Mutational analysis of a nanobody designed against ribosomal protein bS6

The target was small ribosomal subunit protein bS6 from Aneurinibacillus aneurinilyticus.

Target sequence: MKCEFRIATCETGSLLVPYIIWGRLDQKEVNSMRKYEVMYILRPDLQEEATKANVERFSNVITEDGGEMEKVTEMGKKRLAYEIDDHREGFYVLMNFQSEPQAVNEMERLMKISDDVIRYLVVREDEK

Starting nanobody, numbered sequentially along the chain: EVQLVESGGGLVQAGGSLRLSCVASGIIDEISILAWYRQPPGNERDWVATILLSLKEYADSVKGRFTVSRDNAKNTLYLQMNSLEPEDTATYYCWDSETDIWGQGTLVTVSS

Computed backbone of the complex, before any changes:
């Protein structure tokens, strides 16, 4: 059995965060597949090989956790609506997939620490 | 070739609402990146909102008050503006990232 203790607090302007659960495999089984649409933007100065490696990396995060990748669209280099980190262009990638929330959380964690990702957005489609 | 035409601007009192429309006269791809900007009198053009499919993004100054949406069947981009303040007075423009095309703009004036 593997459980993590997590304690979080709600702060002014912060997201309310859940509670400590002593869980088993059962809690993992309660998480259901959700439909997600994700956009992320890569630095425009990446070489094609690095771009492809990022696309594969983030796709694998979803599929290795049992997610179902429905579509990956490499939109290519686009003008940004506003400047991000002194870039006026970025390489846009869309992903449409179904997964448990934990795969999306890991994907977001990896995107936040990546030097190649300058922006990302996530929408869970079952809310609308 | 895509052409963009904004409409729906006008005079409104503070606290009021308006809905702007931007109609494309060409085929805009479903995955096109579309945006709204505004240019206050005597100032530079500022980014307001961006939409890509279901993904929406807003400038901090309008977050919670403005909503961007699109109707692909009508080739139309919308901006719903609520709780308007005099500082929202500007000419509003729509923009298509793929073509870098701008509309002619529609003037919104918010009176106190």
């Amino acid at each position: 059995m593997k459980c993590e203790f997590r304690i979080a607090t709600c702060e002014t302007g912060s997201l309310l965060v859940p509670y400590i659960i002593w869980g088993r495999l059962d809690q993992k089984e309660v998480n259901s597949m959700r439909k997600y649409e994700v956009m992320y933007i890569l630095r425009p100065d990446l070489q094609e090989e690095a771009t492809k490696a990022n696309v594969e990396r983030f796709s694998n995060v979803i599929t290795e956790d049992g997610g179902e990748m429905e579509k990956v669209t490499e939109m290519g280099k686009k003008r940004l609506a506003y400047e991000i980190d002194d870039h006026r262009e970025g390489f846009y990638v869309l992903m449409n997939f179904q997964s448990e929330p934990q795969a999306v959380n890991e994907m977001e964690r990896l995107m936040k620490i990546s030097d190649d990702v300058i922006r990302y957005l996530v929408v869970r489609e079952d809310e609308k | 070739e895509v052409q963009l035409v904004e409409s729906g601007g006008g005079l409104v009192q503070a606290g009021g609402s308006l809905r702007l429309s931007c109609v494309a006269s060409g085929i805009i791809d479903e995955i096109s990146i579309l945006a709204w900007y505004r240019q206050p009198p005597g100032n530079e053009r500022d980014w307001v909102a961006t939409i890509l499919l279901s993904l929406k993004e807003y400038a901090d100054s309008v977050k919670g008050r403005f909503t961007v949406s699109r109707d692909n069947a009508k080739n139309t981009l919308y901006l719903q503006m609520n709780s308007l303040e005099p500082e929202d007075t500007a000419t509003y423009y729509c923009w298509d990232s793929e073509t870098d095309i701008w509309g002619q703009g529609t003037l919104v004036t918010v009176s106190s």

All structures and binding outcomes described here were predicted by computation, and none was measured experimentally.

The first step, W95Q in the nanobody's CDR3, was strongly disfavored by the calculation. Trp95 had rested against target Arg79 and Ala81, whereas the glutamine variant could not be placed reliably on the target. A smaller, polar side chain probably could not replace the broad indole surface.

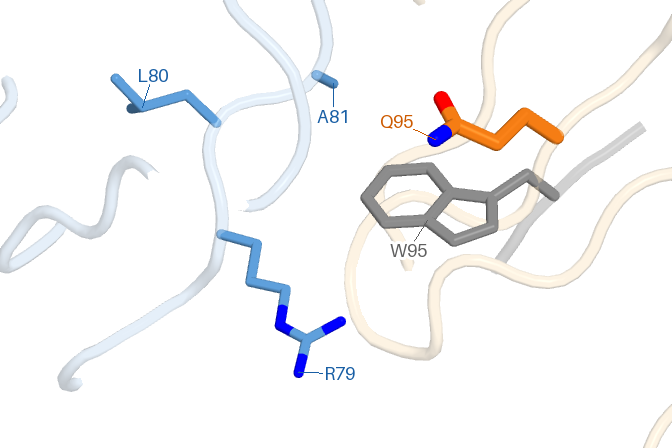
W95Q near target Arg79, Leu80 and Ala81, with the old side chain gray, the new one orange and target residues blue. The close-ups each come from a single predicted structure, whose polar contacts are dashed; only those that persist from model to model count as bonds in the text.

Combining S54T and L55R in CDR2 with S97Q in CDR3 gave a much weaker expected binder. In the parent, Ser54 hydrogen-bonded to target Glu37, Leu55 lay against target Glu37, Met39, Leu121 and Val123, and Ser97 bonded to the target's Arg79 backbone. No dependable complex was obtained, and this step could not separate the mutations' effects.

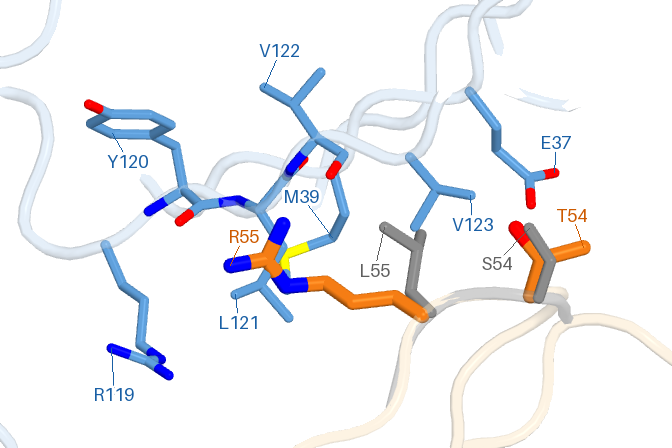
L55R and S54T overlaid on the parent's pose, near target Glu37, Met39, Leu121 and Val123.

The CDR2 pair L53I and S54N was expected to bind more weakly than the parent. Ile53 still contacted target Glu37, but Asn54 lost the serine's hydrogen bonds and only grazed target Glu37 and Val123. Nanobody Ile33 also lost contact with target Met75. These losses may explain the decline, although neither mutation was tested alone.

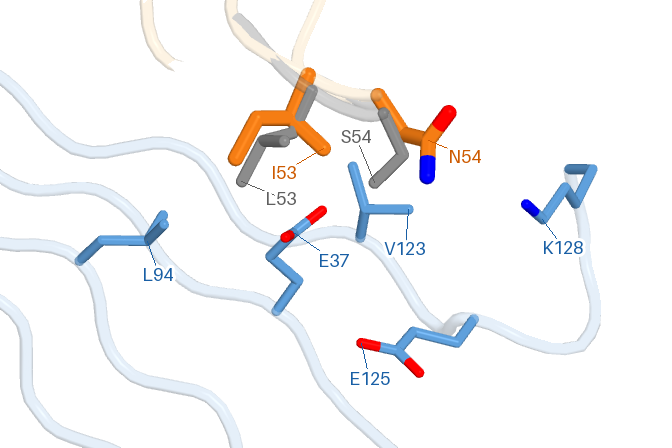
S54N and L53I near target Glu37, Leu94 and Val123.

On its own, L55R was heavily disfavored by the calculation, and the binding geometry became uncertain. The leucine had covered the nonpolar target residues Met39, Leu121 and Val123, where a charged group would likely be costly to bury despite the nearby Glu37. This mutation could therefore have sufficed to undermine the earlier triple variant.

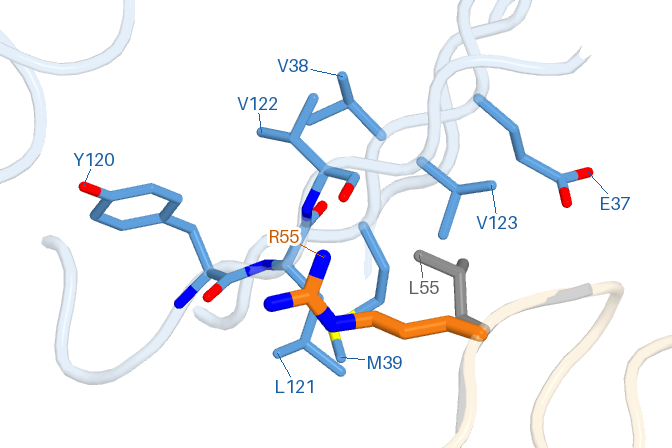
L55R overlaid on the parent's pose, near target Glu37, Met39, Leu121 and Val123.

Next, I31F in CDR1, L52I in CDR2 and S97N left predicted binding essentially unchanged, and the parent was retained. Phe31 reached target Leu94, where Ile31 had only brushed target Thr73 and Met75. Ile52 kept the leucine's contacts with target Met75 and Leu94 but lost Met39. Asn97 maintained hydrogen bonding to the target's Arg79 backbone, and framework Trp47 gained contact with target Ala81. Gains and losses may have balanced.

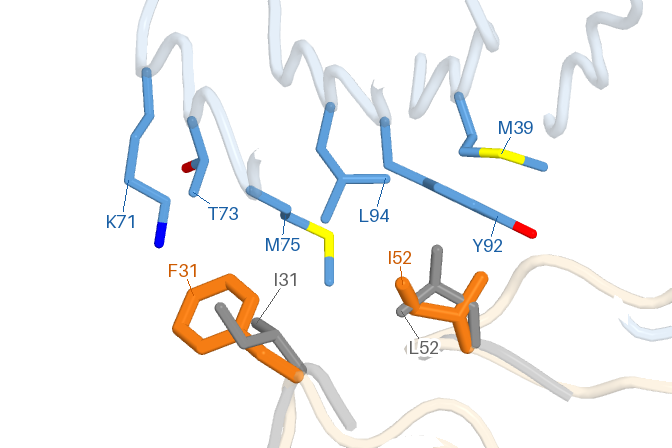
L52I and I31F near target Met39, Thr73, Met75 and Leu94.

The variant carrying L52S, L55F and S97N was expected to be a far weaker binder, and its placement was unresolved. Because Asn97 had just been accommodated, the CDR2 mutations were the likelier causes. Serine would withdraw Leu52's nonpolar contact with target Met39, Met75 and Leu94, while phenylalanine might be too bulky for the Leu55 site.

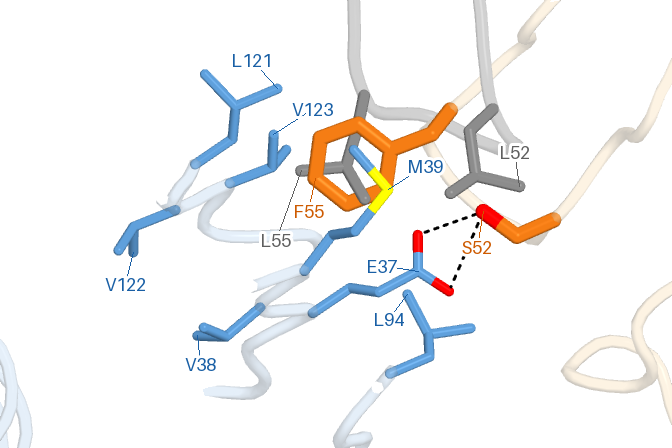
L55F and L52S near target Met39, Leu94, Leu121 and Val123.

The calculation also strongly disfavored L52E with S54R, yielding no trustworthy arrangement of the two proteins. Glutamate put a charge where Leu52 had met a hydrophobic surface, and arginine replaced the small serine that bonded to target Glu37. Either could have been responsible.

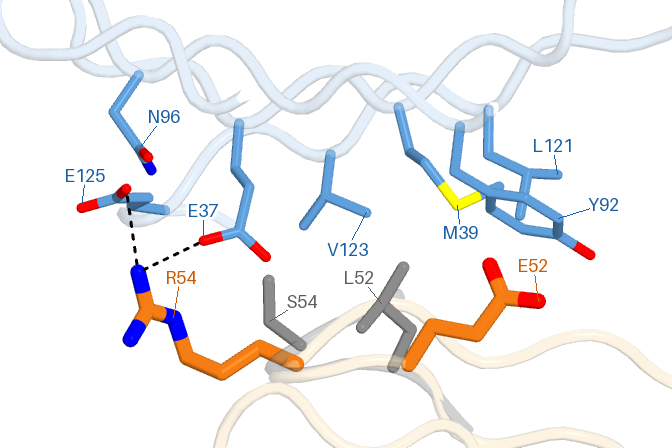
L52E and S54R near target Glu37, Met39 and Val123.

S97M alone produced a much weaker expected binder, with no well-defined complex. Methionine cannot reproduce the serine's side-chain hydrogen bond to the target's Arg79 backbone. Since asparagine had preserved that bonding, the position appeared to suit a compact polar residue.

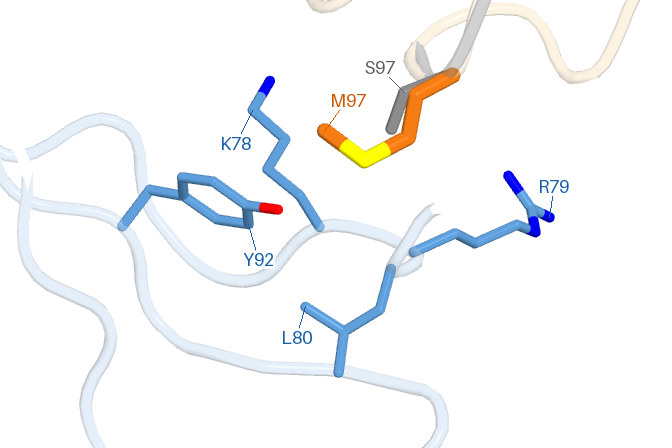
S97M overlaid on the parent's pose, near target Lys78, Arg79 and Leu80.

I31L together with S54H was favored by the calculation, and this variant became the parent. Leu31 lightly touched target Leu94 as well as Thr73 and Met75. His54 gave up the serine's hydrogen bonds to target Glu37, retaining only marginal contact with it and with target Val123. The contacts did not explain the gain, but Ser54's bonds were evidently dispensable here.

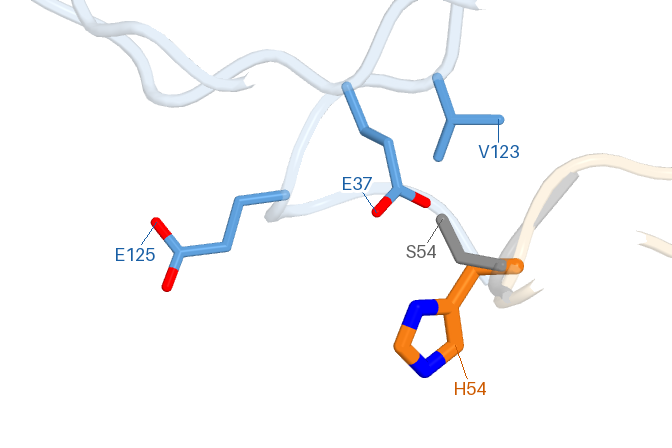
S54H near target Glu37, Val123 and Glu125.

Introducing W95M into this parent was expected to weaken binding sharply. Met95 held no stable contact with the target, where the tryptophan had covered Arg79 and Ala81. Nanobody Ser97 also lost its bond to the target's Arg79 backbone, and nanobody Asp100 no longer packed against that arginine. Together with the glutamine result, this suggested that the large ring supports the surrounding CDR3 contacts, which hydrophobicity alone could not do.

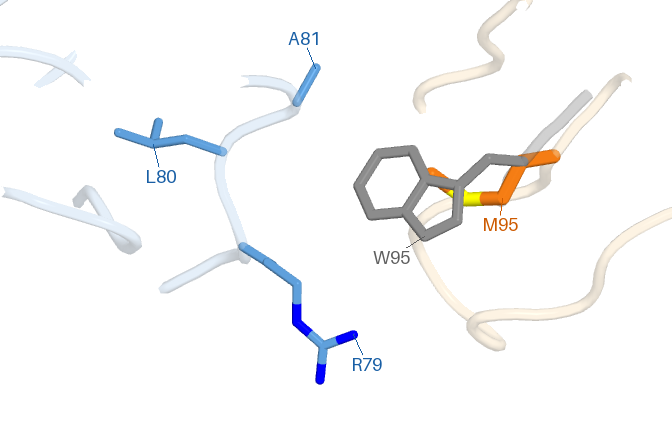
W95M near target Arg79, Leu80 and Ala81.

The combination of L31D, L52F and CDR2 mutation E57L was strongly disfavored by the calculation and could not be positioned with confidence. Leucine could replace neither Glu57's hydrogen bond to target Tyr82 nor its salt bridge to target Arg119. Asp31 also brought charge toward a largely nonpolar patch, and Phe52 added bulk where leucine had met target Met39 and Met75. Their individual effects remained unknown.

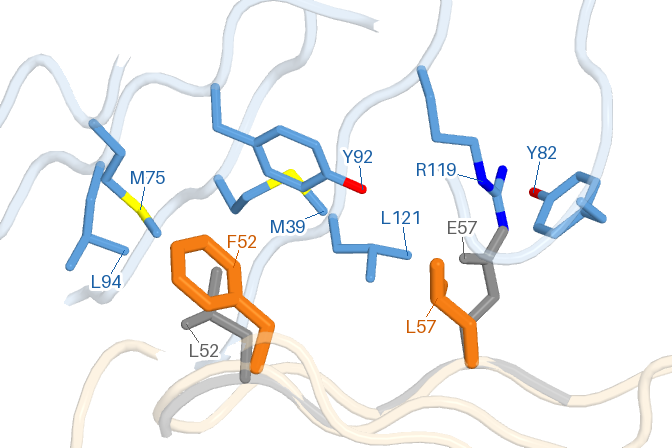
E57L and L52F overlaid on the parent's pose, near target Met39, Met75, Tyr82 and Arg119.

The single mutation L53K gave a stronger expected binder and was carried forward. Lys53 kept the leucine's contacts with target Glu37 and Leu94 and added a salt bridge to Glu37. Its hydrocarbon stem apparently served as the packing surface while its amine paired with the acid. Positive charge thus suited position 53, unlike the more hydrophobic site at 55.

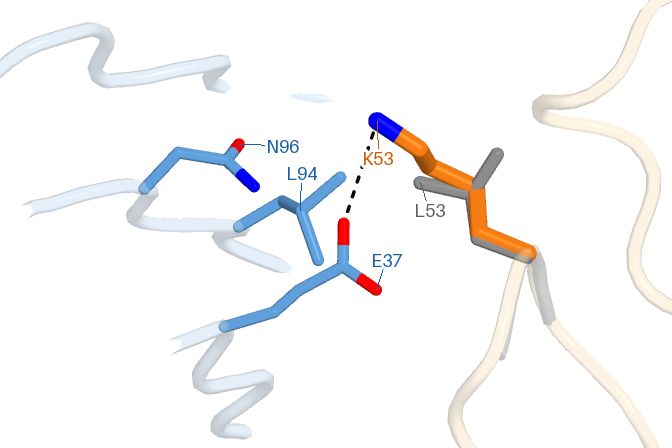
L53K near target Glu37, Leu94 and Asn96.

H54S, L55I and the CDR3 mutation E98D were jointly favored by the calculation, giving a new parent. His54 had by then formed a backbone hydrogen bond to target Glu37, and the restored serine added its side-chain bond. Ile55 kept the leucine's contacts except target Val122. Asp98 preserved the glutamate's salt bridge to target Lys78 and backbone bond to target Arg79, while nanobody Leu52 gained contact with target Tyr92 and Leu94. The improvement could not be assigned to any one mutation.

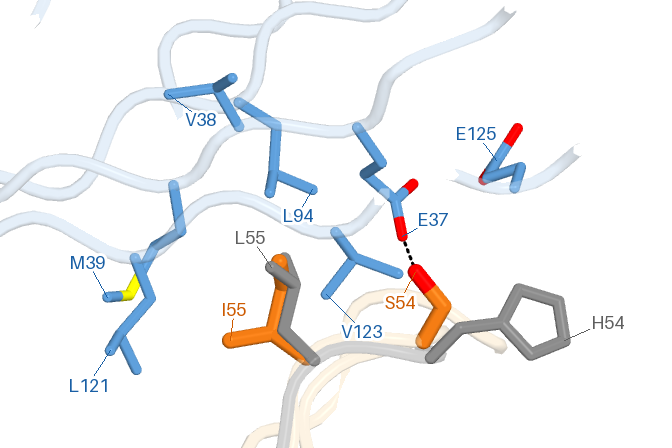
L55I and H54S near target Glu37, Met39, Leu121 and Val123.

With I55L and E57W, the design was expected to be a much weaker binder. Leu55 touched the same residues as isoleucine. Trp57 lay against target Met39, Arg119 and Leu121 but lost the glutamate's hydrogen bond to target Tyr82 and salt bridge to Arg119. As earlier parents had carried Leu55, the loss of these polar interactions was the more plausible cause.

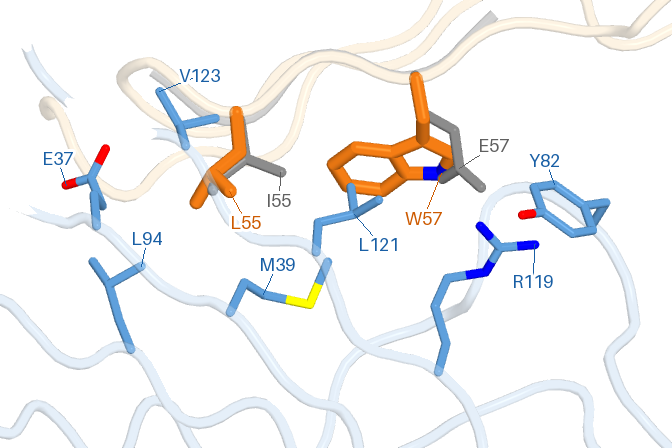
I55L and E57W near target Met39, Tyr82, Arg119 and Leu121.

Pairing L52F with D100E in CDR3 was markedly disfavored by the calculation. Phe52 retained contact with target Met75 and Leu94 but lost Tyr92. Glu100 kept the salt bridge to target Arg79 without the aspartate's packing, and nanobody Ser97 and Asp98 lost their hydrogen bonds to that arginine. Either larger side chain might have shifted CDR3 out of register.

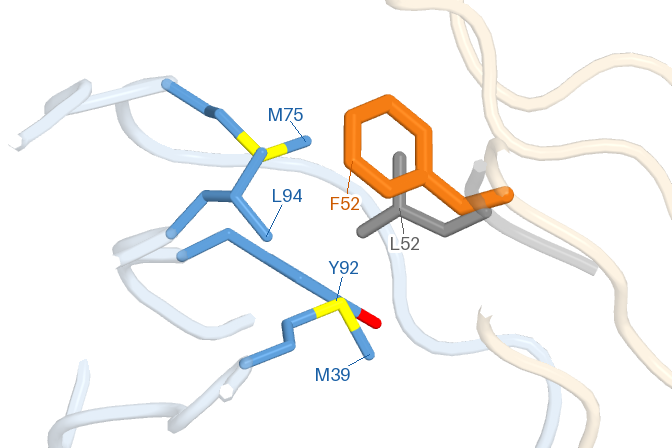
L52F near target Met39, Met75, Tyr92 and Leu94.

L31V with D98T was expected to bind far more weakly than the parent. Val31 still skimmed target Met75 and Leu94 but no longer Thr73. Thr98 only grazed target Lys78, losing the aspartate's salt bridge and its backbone bond to target Arg79. Nanobody Ser97 lost its bonds to Arg79, and Leu52 its contact with target Tyr92. Removal of the acid was the likelier cause, though it was not isolated.

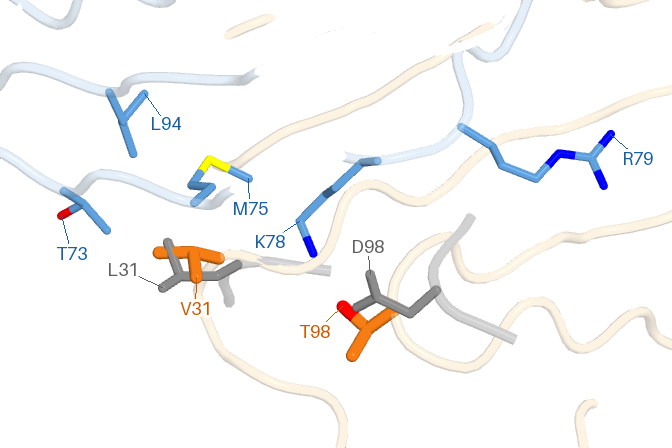
D98T and L31V near target Met75, Lys78, Arg79 and Leu94.

The best design overall was therefore the parent formed by H54S, L55I and E98D. It differed from the start by I31L, L53K, L55I and E98D, had a confidently modelled interface and was expected to be a much stronger binder.

Final sequence: EVQLVESGGGLVQAGGSLRLSCVASGIIDELSILAWYRQPPGNERDWVATILKSIKEYADSVKGRFTVSRDNAKNTLYLQMNSLEPEDTATYYCWDSDTDIWGQGTLVTVSS

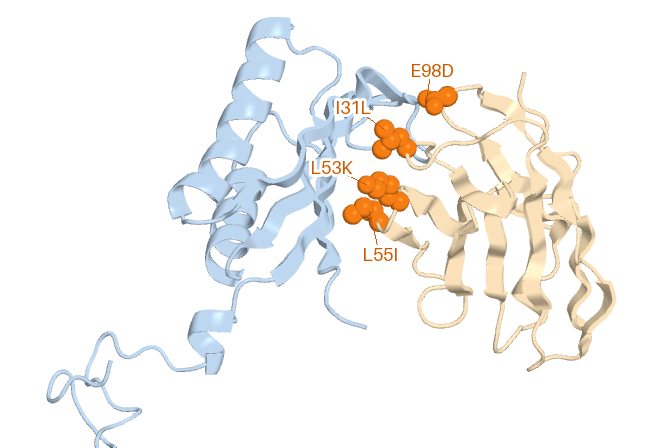
The final complex, with the target pale blue, the nanobody pale orange and side chains differing from the start as orange spheres.

For this target, the predictions favored a CDR3 built around target Lys78, Arg79 and Ala81, with tryptophan at 95, a compact hydrogen-bonding residue at 97, an acid at 98 and aspartate at 100. In CDR2, they favored leucine or isoleucine at 52 and 55, against the target's hydrophobic Met75 and Leu94 and its Met39, Leu121 and Val123, respectively. Lysine at 53 paired with target Glu37, and glutamate at 57 with target Tyr82 and Arg119. Serine at 54 bonded to Glu37, although histidine was accommodated, and position 31 accepted several nonpolar residues. Nanobody Ile33, Tyr37 and Trp47, never varied, added contacts around target Tyr92, Ala81 and Tyr82.

The predictions argued most directly against replacing Trp95 with a smaller side chain, or placing arginine at 55 or methionine at 97. Evidence from combined mutations alone also weighed against polar or aromatic residues at 52, phenylalanine at 55, lengthening Asp100 and removing the acids at 57 or 98.